# A Strand and a Helix Against an OsmC Family Protein

The starting design is a minibinder of 85 residues, and it meets its target mainly through one strand and one helix. The target is an OsmC family protein from Pseudomonadota. Everything reported here, structures and outcomes alike, is computed; nothing has been measured.

Target sequence: MELVLIGTGGCSAFDVVHILEKGREAIEDCVVELDADRAETDPKVFTRIHMHFIVKGRALSHDKVKRAIDLSIEKYCSASAMMAKTATITHDFEVVETGAQ

Starting design: MSIEEANELLREASERMVEEVRRAGSEREAYEIIGRYMMIFIAILAAVEEPLSPKLKMRIHMGLEYVENAKGEEIKVPIPTVELQ

Modelled complex:
């Protein structure tokens, strides 16, 4: 169950890409870094999951990237709340300009 | 399943997904194909075995490839890879 949470959280990057493409943003790449803690005793369920999104592209709108991530996380949190109620889920992001690289 | 085995399975599934997207007759069909493969990617990621430690650090990269479908439309297709940090 808890590994499905990580898999679903990682796949939130696809939702971010899809939303930004519909908004005609020049996204080139999306990375999700997951940082999680487990309970020390069995069952070693996740107690904290942090998702750091790295969104890469040319002239990306910071506001549009934020909105895309917020929407994807809202969807993720709704699904995970139904499956696991033991983890605190947080996120943040950064935008990386790729036009001059 | 090891990280190396997971990435091999992710690569193989991604190749099949790209082949199906190339044959898609519409953008809608292409995204339906991608959506079905997302469930396979989730299953692979969920099967990754890591040391029983109190902390997990994982990086999932959704690389984007441009794939032209049968209608000539350019589709950005996610190609996932995973690593432990």
């Amino acid at each position: 169950m808890e590994l499905v949470l990580i898999g679903t959280g990682g796949c939130s990057a696809f939702d971010v890409v899809h939303i930004l493409e519909k908004g005609r943003e020049a996204i080139e790449d999306c990375v999700v870094e997951l940082d999680a803690d487990r309970a020390e005793t069995d069952p070693k369920v996740f107690t904290r999951i942090h998702m750091h999104f790295i969104v890469k592209g040319r002239a990306l709108s910071h506001d549009k990237v934020k909105r895309a991530i917020d929407l994807s996380i809202e969807k993720y949190c709704s699904a995970s709340a139904m499956m696991a109620k033991t983890a605190t889920i947080t996120h943040d992001f950064e935008v990386v300009e790729t036009g001059a690289q | 399943m090891s990280i190396e085995e997971a990435n091999e399975l992710l690569r193989e599934a991604s190749e099949r997904m790209v082949e199906e997207v190339r044959r898609a007759g519409s953008e809608r069909e292409a995204y339906e194909i991608i959506g079905r493969y997302m469930m396979i990617f989730i299953a692979i990621l969920a099967a990754v075995e890591e040391p029983l430690s109190p902390k997990l650090k994982m990086r999932i990269h959704m690389g984007l490839e441009y794939v032209e479908n049968a209608k000539g439309e350019e589709i950005k297709v996610p190609i996932p890879t995973v690593e432990l940090q």

How does the design sit? Its first strand, residues 55 to 64, lies along the target's strand from Glu28 to Arg38, and the two backbones hydrogen-bond to each other. Binder side chains alternate along it. Leu56, Met58, Ile60 and Met62 touch mostly greasy target residues such as Ile6, Leu34 and Cys11, while Lys55 and Arg59 form salt bridges with the target's Asp37 and Glu33. The binder's second helix, with Met38, Ile42 and Leu45, covers the target's helix around Gly7, Cys11 and Phe14. At the edges, Glu50 pairs with the target's Arg38, and Lys76 with its Glu21.

Each trial is compared with the best design so far, called the reference.

## 1. Trial 1: E50Q

What happens if an acid facing a base gives up its charge but keeps nearly its size? In the reference, the binder's Glu50 touches the target's Arg38 and forms a salt bridge with it. E50Q makes that side chain neutral.

The variant ranks level with the reference, which stays as it is. Gln50 now rests against the target's Leu3 instead of Arg38. One reading is that a polar side chain is enough at this loop position, even without the charge.

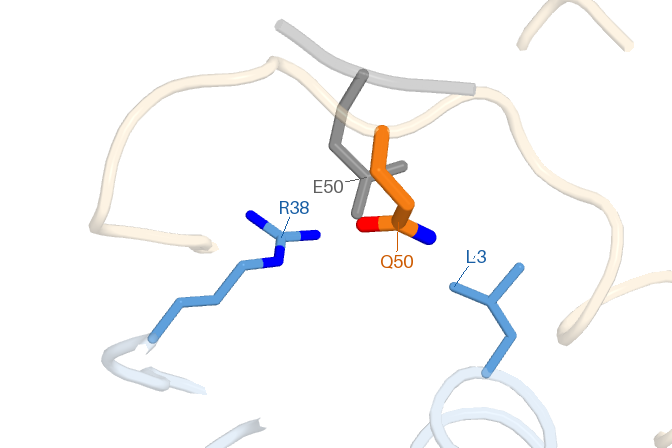
Close-up of E50Q, with the old side chain in gray, the new one in orange and the target's Leu3 and Arg38 in blue. Throughout, dashed lines are the polar contacts of just the one model drawn; the text counts only contacts that most of the models share.

## 2. Trial 2: E50D

Suppose the charge stays and the side chain shortens instead? E50D is that mutation, starting from the same salt bridge between the binder's Glu50 and the target's Arg38.

Again there is no real change in rank, and the reference stands. Asp50 only grazes Arg38, but the neighboring binder residue Glu49 now contacts Leu3 and forms a salt bridge with Arg38. The nearby acid may make up for the shorter reach.

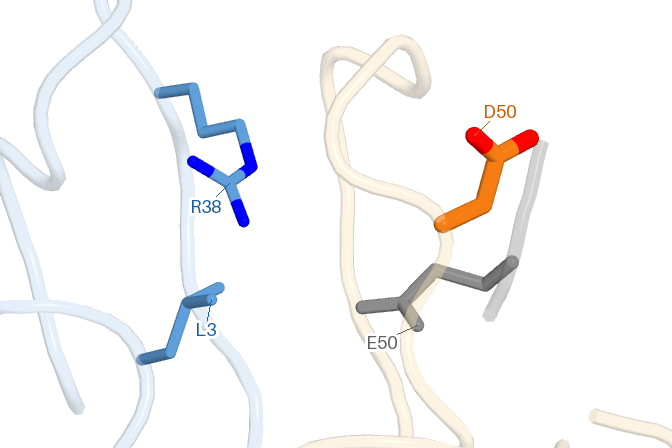
Close-up of E50D, with the target's Leu3 and Arg38.

## 3. Trial 3: Q85V

Can a residue that touches nothing still matter? Gln85, the last residue of the binder, has no steady contact with the target. Q85V replaces its polar side chain with a small greasy one.

The variant ranks worse, so Gln85 stays. Val85 has no steady contact either, and nothing else at the interface is seen to shift. The contacts do not explain this loss.

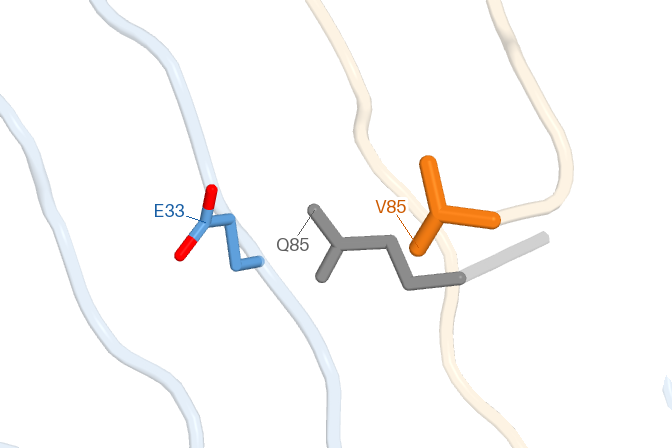
Close-up of Q85V, with the target's Glu33.

## 4. Trial 4: M38L and Q85E

Two mutations come together here: M38L in the second helix and Q85E at the chain's end. Met38 touches the target's Cys11 and Phe14, while Gln85 touches nothing steadily. Does leucine, also greasy but branched, serve as well as methionine, with an acid at the tail?

The pair is predicted to bind more weakly, and neither mutation is kept. Leu38 has no steady contact with the target, Glu85 has none, and the binder's Leu56 lets go of Ile6. Lost greasy contact at 38 may contribute, but the trial cannot separate the two mutations.

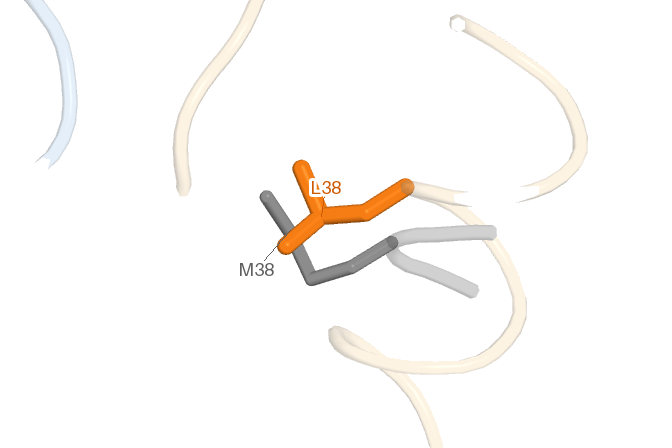
Close-up of M38L, with the old binder laid onto the new pose and no target residue close enough to be drawn.

## 5. Trial 5: M62D

What does an acid do in the middle of the strand? Met62 lies against the target's Cys11 and Ala13, and its backbone hydrogen-bonds with the backbone of Cys30. M62D puts a negative charge in place of the greasy side chain.

Predicted affinity falls by a large margin, and the reference keeps Met62. The modelled pose is too uncertain for new contacts to be read. The likely reason is that a charged side chain is poorly suited to a largely greasy setting.

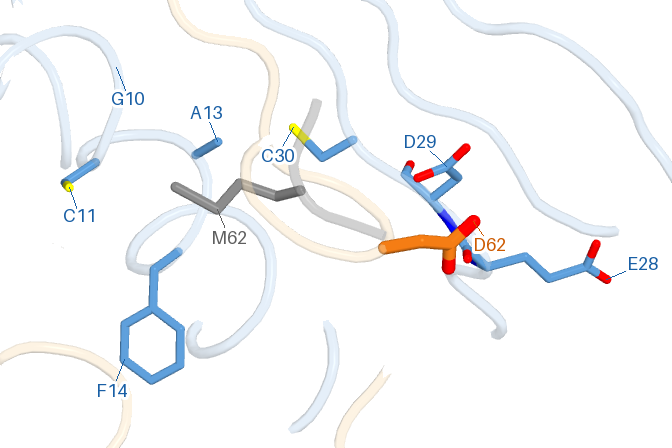
Close-up of M62D, with the variant laid onto the earlier design's pose and the target's Gly10, Cys11, Ala13, Phe14, Glu28, Asp29 and Cys30.

## 6. Trial 6: I42R

Would a long, charged side chain do better where the helix meets the target's small residues? Ile42 touches Gly7, Thr8 and Cys11, and I42R makes the exchange.

This one ranks worse, and Ile42 remains. Arg42 only brushes Val4, Gly7, Thr8 and Cys11. Elsewhere the binder gains backbone hydrogen bonds from Gly63 to Asp29 and from Leu64 to Glu28, but Ala46 loses Leu3 and Glu50 loses its salt bridge with Arg38. Arginine is probably too large and too polar for this spot.

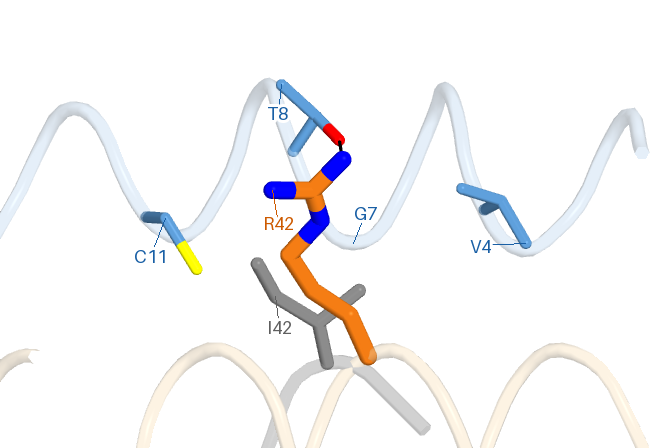
Close-up of I42R, with the target's Val4, Gly7, Thr8 and Cys11.

## 7. Trial 7: P78V

In the binder's second strand, Pro78 touches the target's Phe14. Is valine, similar in size and also greasy, a fair exchange? The mutation is P78V.

The variant ranks better and becomes the new reference, so Val78 is carried forward. It touches Phe14 and also Val17. In the helix, Phe41 now meets Phe14, and Leu45 and Val48 meet Ile6; in return, Tyr31 loses His18, Ile34 loses Phe14 and Ala46 loses Leu3. The added greasy contact plausibly helps.

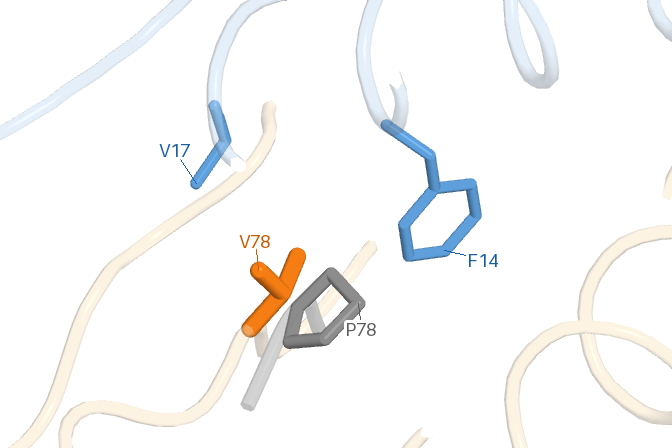
Close-up of P78V, with the target's Phe14 and Val17.

## 8. Trial 8: K76M

Lys76 forms a salt bridge with the target's Glu21, and its side chain hydrogen-bonds to the backbone of Ile27. What if that charge gives way to a greasy chain of similar length? The mutation is K76M.

A predicted loss follows, and Lys76 stays. Met76 still touches Glu21 and adds Val17 and His18, but the salt bridge and hydrogen bond are gone. Further off, Val48 and Glu50 lose contact with Ile6. Charge has been traded for greasy contact, and the contacts alone do not settle why the trade comes out behind.

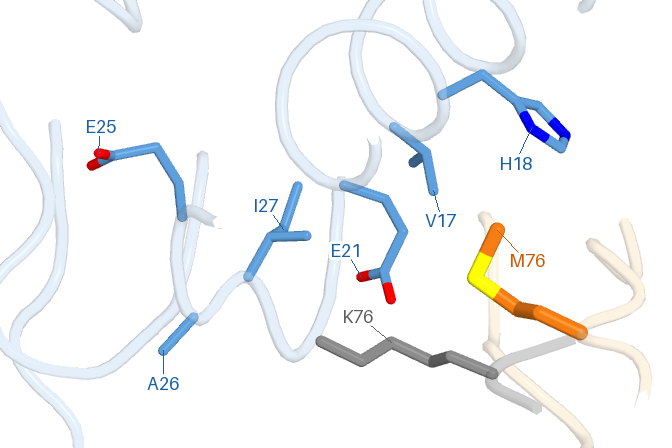
Close-up of K76M, with the target's Val17, His18, Glu21, Glu25, Ala26 and Ile27.

## 9. Trial 9: L64I

How much can it matter to move a single methyl group? Leu64, at the end of the first strand, touches the target's Ile27, Glu28 and Asp29. L64I keeps the same atoms but branches them differently.

The variant ranks far worse, and Leu64 is retained. Ile64 still touches Ile27 and Glu28, gaining Val17 and losing Asp29. In the helix, Met38 and Phe41 lose Phe14, while Ile42 leaves Cys11 for Leu3. The local contacts are too alike to account for so large a drop; side-chain shape may play a part.

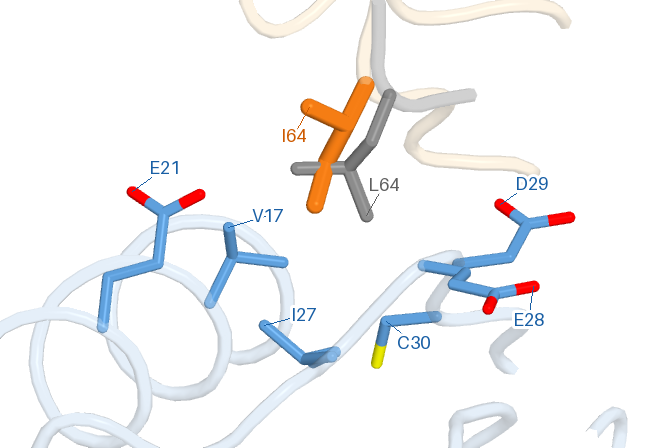
Close-up of L64I, with the target's Val17, Glu21, Ile27, Glu28, Asp29 and Cys30.

## 10. Trial 10: P54R

Is an extra salt bridge always worth having? The backbone of Pro54 hydrogen-bonds with the backbone of the target's Arg38. P54R offers a positive charge just before the strand begins.

Predicted affinity falls sharply, so proline stays. Arg54 keeps the backbone hydrogen bond and does form a new salt bridge, with the target's Glu40. Yet Met38 and Phe41 lose Phe14, and Ile42 exchanges Cys11 for Leu3. The gain at the edge may not repay what shifts in the helix, though the contacts do not prove it.

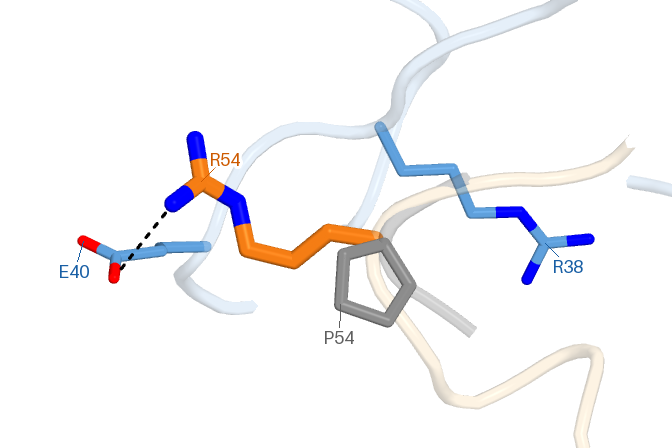
Close-up of P54R, with the target's Arg38 and Glu40.

## 11. Trial 11: Y31R and K55R

Can the binder take on more arginine? Y31R changes a helix residue that has no steady contact in the present reference. K55R changes the lysine whose salt bridge reaches the target's Asp37.

Together they rank far worse, and neither is carried forward. The predicted pose is too unsure to say what either arginine touches. K55R keeps the positive charge, so a missing charge at 55 cannot be the reason, and the pair does not show which mutation does the harm.

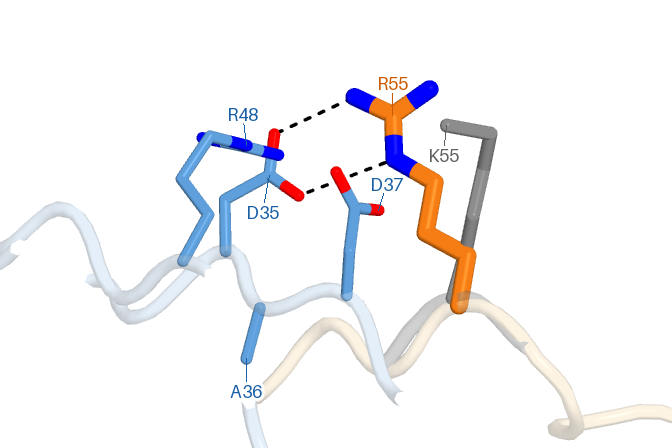
Close-up of K55R, with the target's Asp35, Ala36, Asp37 and Arg48.

## 12. Trial 12: E50L

Glu50 has a fuller role in the present reference. It touches the target's Val4 and Ile6, its side chain hydrogen-bonds to the backbones of Leu5 and Ile6, and it forms a salt bridge with Arg38. With greasy residues so near, could leucine do the job? E50L asks exactly that.

It is predicted to bind more weakly, and the reference holds. At 50, only a hydrogen bond from the binder's own backbone to Arg38 remains. Met38 and Phe41 also lose Phe14. Leucine's side chain can neither pair with a charge nor hydrogen-bond, which probably counts against it here.

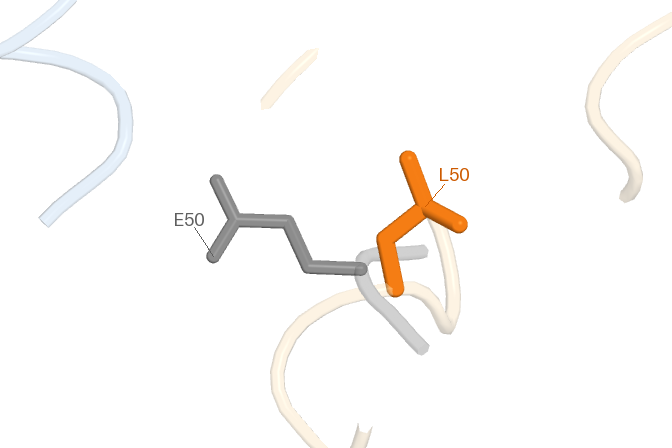
Close-up of E50L, with the old binder laid onto the new pose and no target residue close enough to be drawn.

## 13. Trial 13: L52P

What of a loop residue that only skims the surface? Leu52 lightly meets the target's Arg38 and Lys44. L52P puts a rigid residue in its place.

The two designs rank about evenly, and Leu52 stays. Pro52 skims the same two residues. Glu50 gains Phe46 and Ile60 gains Gly10, while Lys76 loses its contact with Glu21 and Val78 loses Val17. With so little contact at 52 before or after, a small effect is unsurprising.

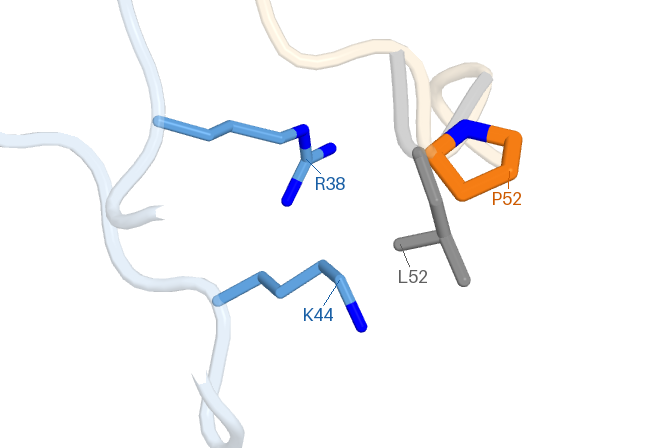
Close-up of L52P, with the target's Arg38 and Lys44.

## 14. Trial 14: K55R and K76M

Here K76M returns, joined by K55R. In the reference, Lys55 has its salt bridge with the target's Asp37, and Lys76 has its salt bridge with Glu21 and its hydrogen bond to the backbone of Ile27. Does the new partner alter the result?

The pair ranks worse, so both lysines stay. Arg55 pairs with Asp35 instead of Asp37 and comes near the target's Arg48, a like charge. Met76 touches only Glu21. K76M alone also ranks worse against this same reference, so the share owed to K55R remains unknown.

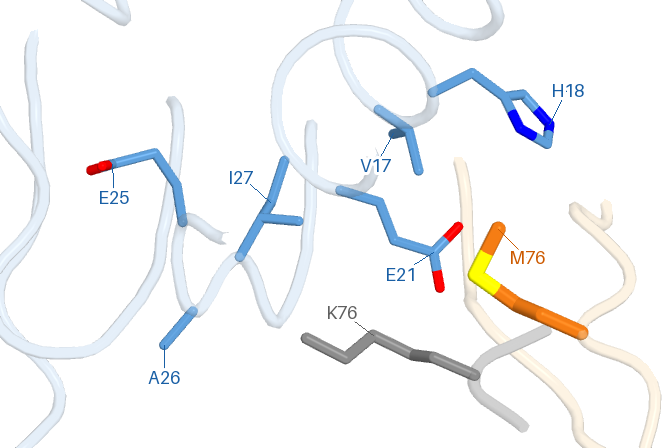
Close-up of K76M in the pair with K55R, with the target's Val17, His18, Glu21, Glu25, Ala26 and Ile27.

## 15. Trial 15: M38R and L56I

Could the helix take a charge at 38 while the strand changes shape at 56? Met38 touches the target's Phe14. Leu56 touches Leu5 and Phe46, and its backbone hydrogen-bonds with that of Ala36. The mutations are M38R and L56I.

Predicted affinity rises, and both mutations enter the new reference. The binder's Arg38 still touches Phe14. Ile56 keeps the backbone hydrogen bond and Phe46, giving up Leu5 for the target's Arg38; Val78 loses Val17. Arginine's long chain can evidently still reach the aromatic ring, but the gain belongs to the pair.

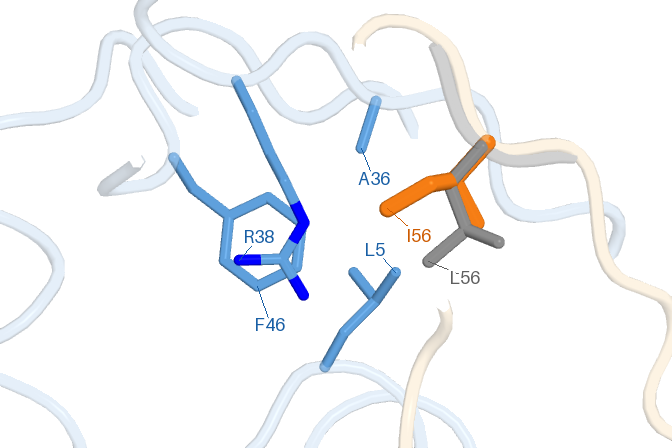
Close-up of L56I, with the target's Leu5, Ala36, Arg38 and Phe46.

## 16. Trial 16: M58A

How much side chain does the middle of the strand need? Met58 touches the target's Ile6 and Leu34, and its backbone hydrogen-bonds with that of Leu34. M58A trims it to a single methyl group.

The trimmed design ranks better and becomes the reference, with Ala58 carried forward. It touches the same two residues and keeps the backbone hydrogen bond. Val82 now reaches Ile6, though the binder's Arg38 comes near the target's Lys75, a like charge. A small side chain may simply relieve crowding here.

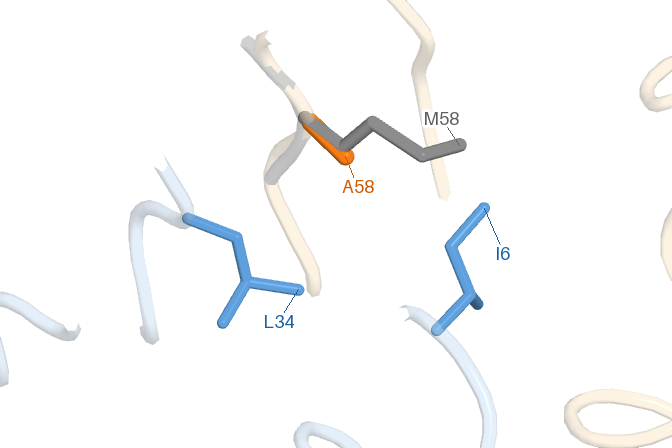
Close-up of M58A, with the target's Ile6 and Leu34.

## 17. Trial 17: A46L and A58Y

If alanine suits 58, would a broad aromatic suit it too, with more bulk in the helix? A46L enlarges a residue that just grazes the target's Val4 and Gly7. A58Y enlarges the one touching Ile6 and Leu34.

A predicted loss is the answer, and both alanines remain. Leu46 makes fuller contact with Val4 and Gly7, and Tyr58 adds Leu5 to its neighbors. However, the binder's Arg38 loses its salt bridge with Asp15, and Glu50 loses contact with Ile6. Added bulk may disturb the fit, but which mutation is responsible stays open.

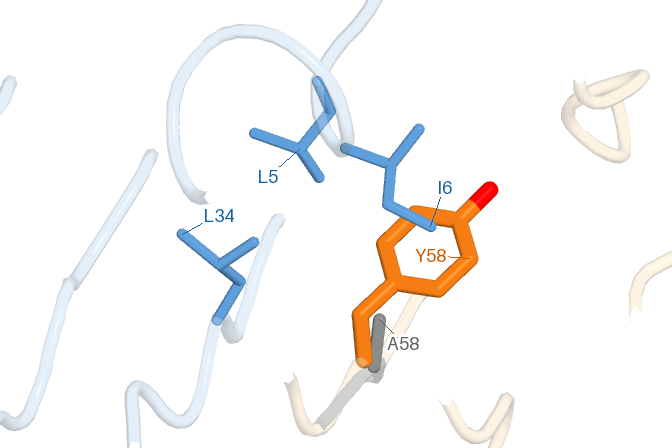
Close-up of A58Y, with the target's Leu5, Ile6 and Leu34.

## 18. Trial 18: K76M

Does a mutation carry the same price in every design? K76M is tried once more, now on a reference with Arg38, Ile56 and Ala58. Lys76 still has its salt bridge with the target's Glu21 and its hydrogen bond to the backbone of Ile27.

This time the ranking hardly moves, and the reference keeps its lysine. Met76 touches Glu21 without the salt bridge or hydrogen bond, and Ile60 loses Gly10. The value of Lys76 seems to depend on the rest of the design, though the contacts do not show how.

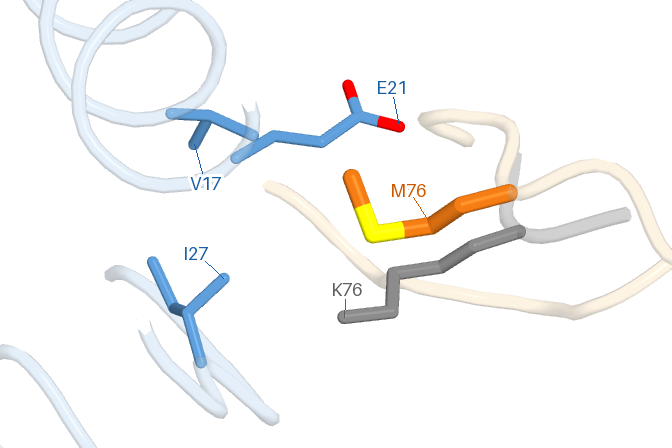
Close-up of K76M on the later reference, with the target's Val17, Glu21 and Ile27.

## 19. Trial 19: I42Y

Ile42 now touches the target's Cys11 and Phe14. Might an aromatic side chain sit well beside Phe14? I42Y puts tyrosine there.

The variant ranks far worse, and Ile42 stays. Tyr42 touches Leu3 rather than Cys11 or Phe14, and the binder's Arg38 loses both Phe14 and its salt bridge with Asp15. Tyrosine is probably too large for this position.

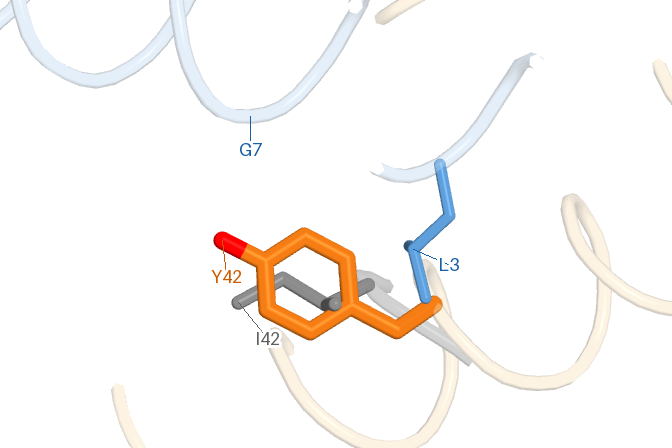
Close-up of I42Y, with the old binder laid onto the new pose and the target's Leu3 and Gly7.

## The final design

The best design is the reference from trial 16. It carries P78V, M38R, L56I and M58A, and ranks far better than the start, with an interface predicted confidently.

Final design: MSIEEANELLREASERMVEEVRRAGSEREAYEIIGRYRMIFIAILAAVEEPLSPKIKARIHMGLEYVENAKGEEIKVVIPTVELQ

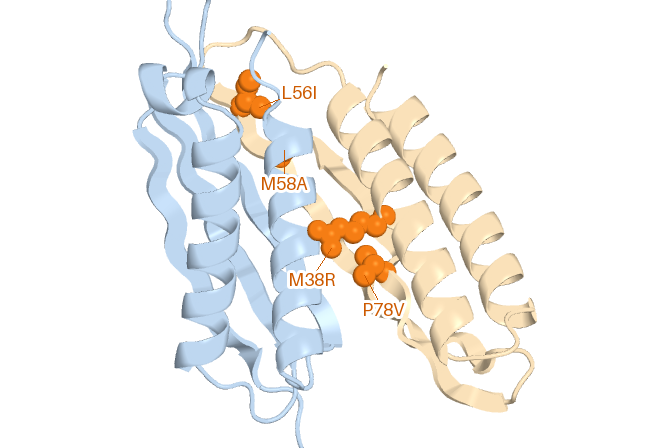
The whole final complex, with the target in pale blue, the binder in pale orange and the side chains that differ from the start as orange spheres.

## What this target wants from a binder

The predictions favor a strand laid along the target's Glu28 to Arg38, with its backbone hydrogen bonds intact. On its greasy side, position 62 favors methionine over an acid, 64 leucine over isoleucine, and 58 a small alanine over methionine. On its other side, Lys55 and Arg59 answer the target's acids. Arginine at 55 appears only in pairs that rank worse, so its own effect is unsettled.

In the helix, position 42 favors a compact greasy residue; arginine and tyrosine both cost predicted affinity. Arginine at 38 can touch Phe14 and pair with Asp15, but its gain came jointly with Ile56. Valine at 78 is favored over proline beside Phe14.

At the edges, position 50 accepts glutamate, glutamine or aspartate but not leucine, so a polar side chain looks wise. Proline is favored at 54, while 52 tolerates change. Lysine at 76 helps in one setting and makes little difference in another. Gln85 is best kept over valine, for reasons the contacts do not show.

What should be avoided? Chiefly, charge or bulk among the greasy contacts, and the assumption that a new salt bridge pays for itself: the one gained at position 54 came with a large predicted loss.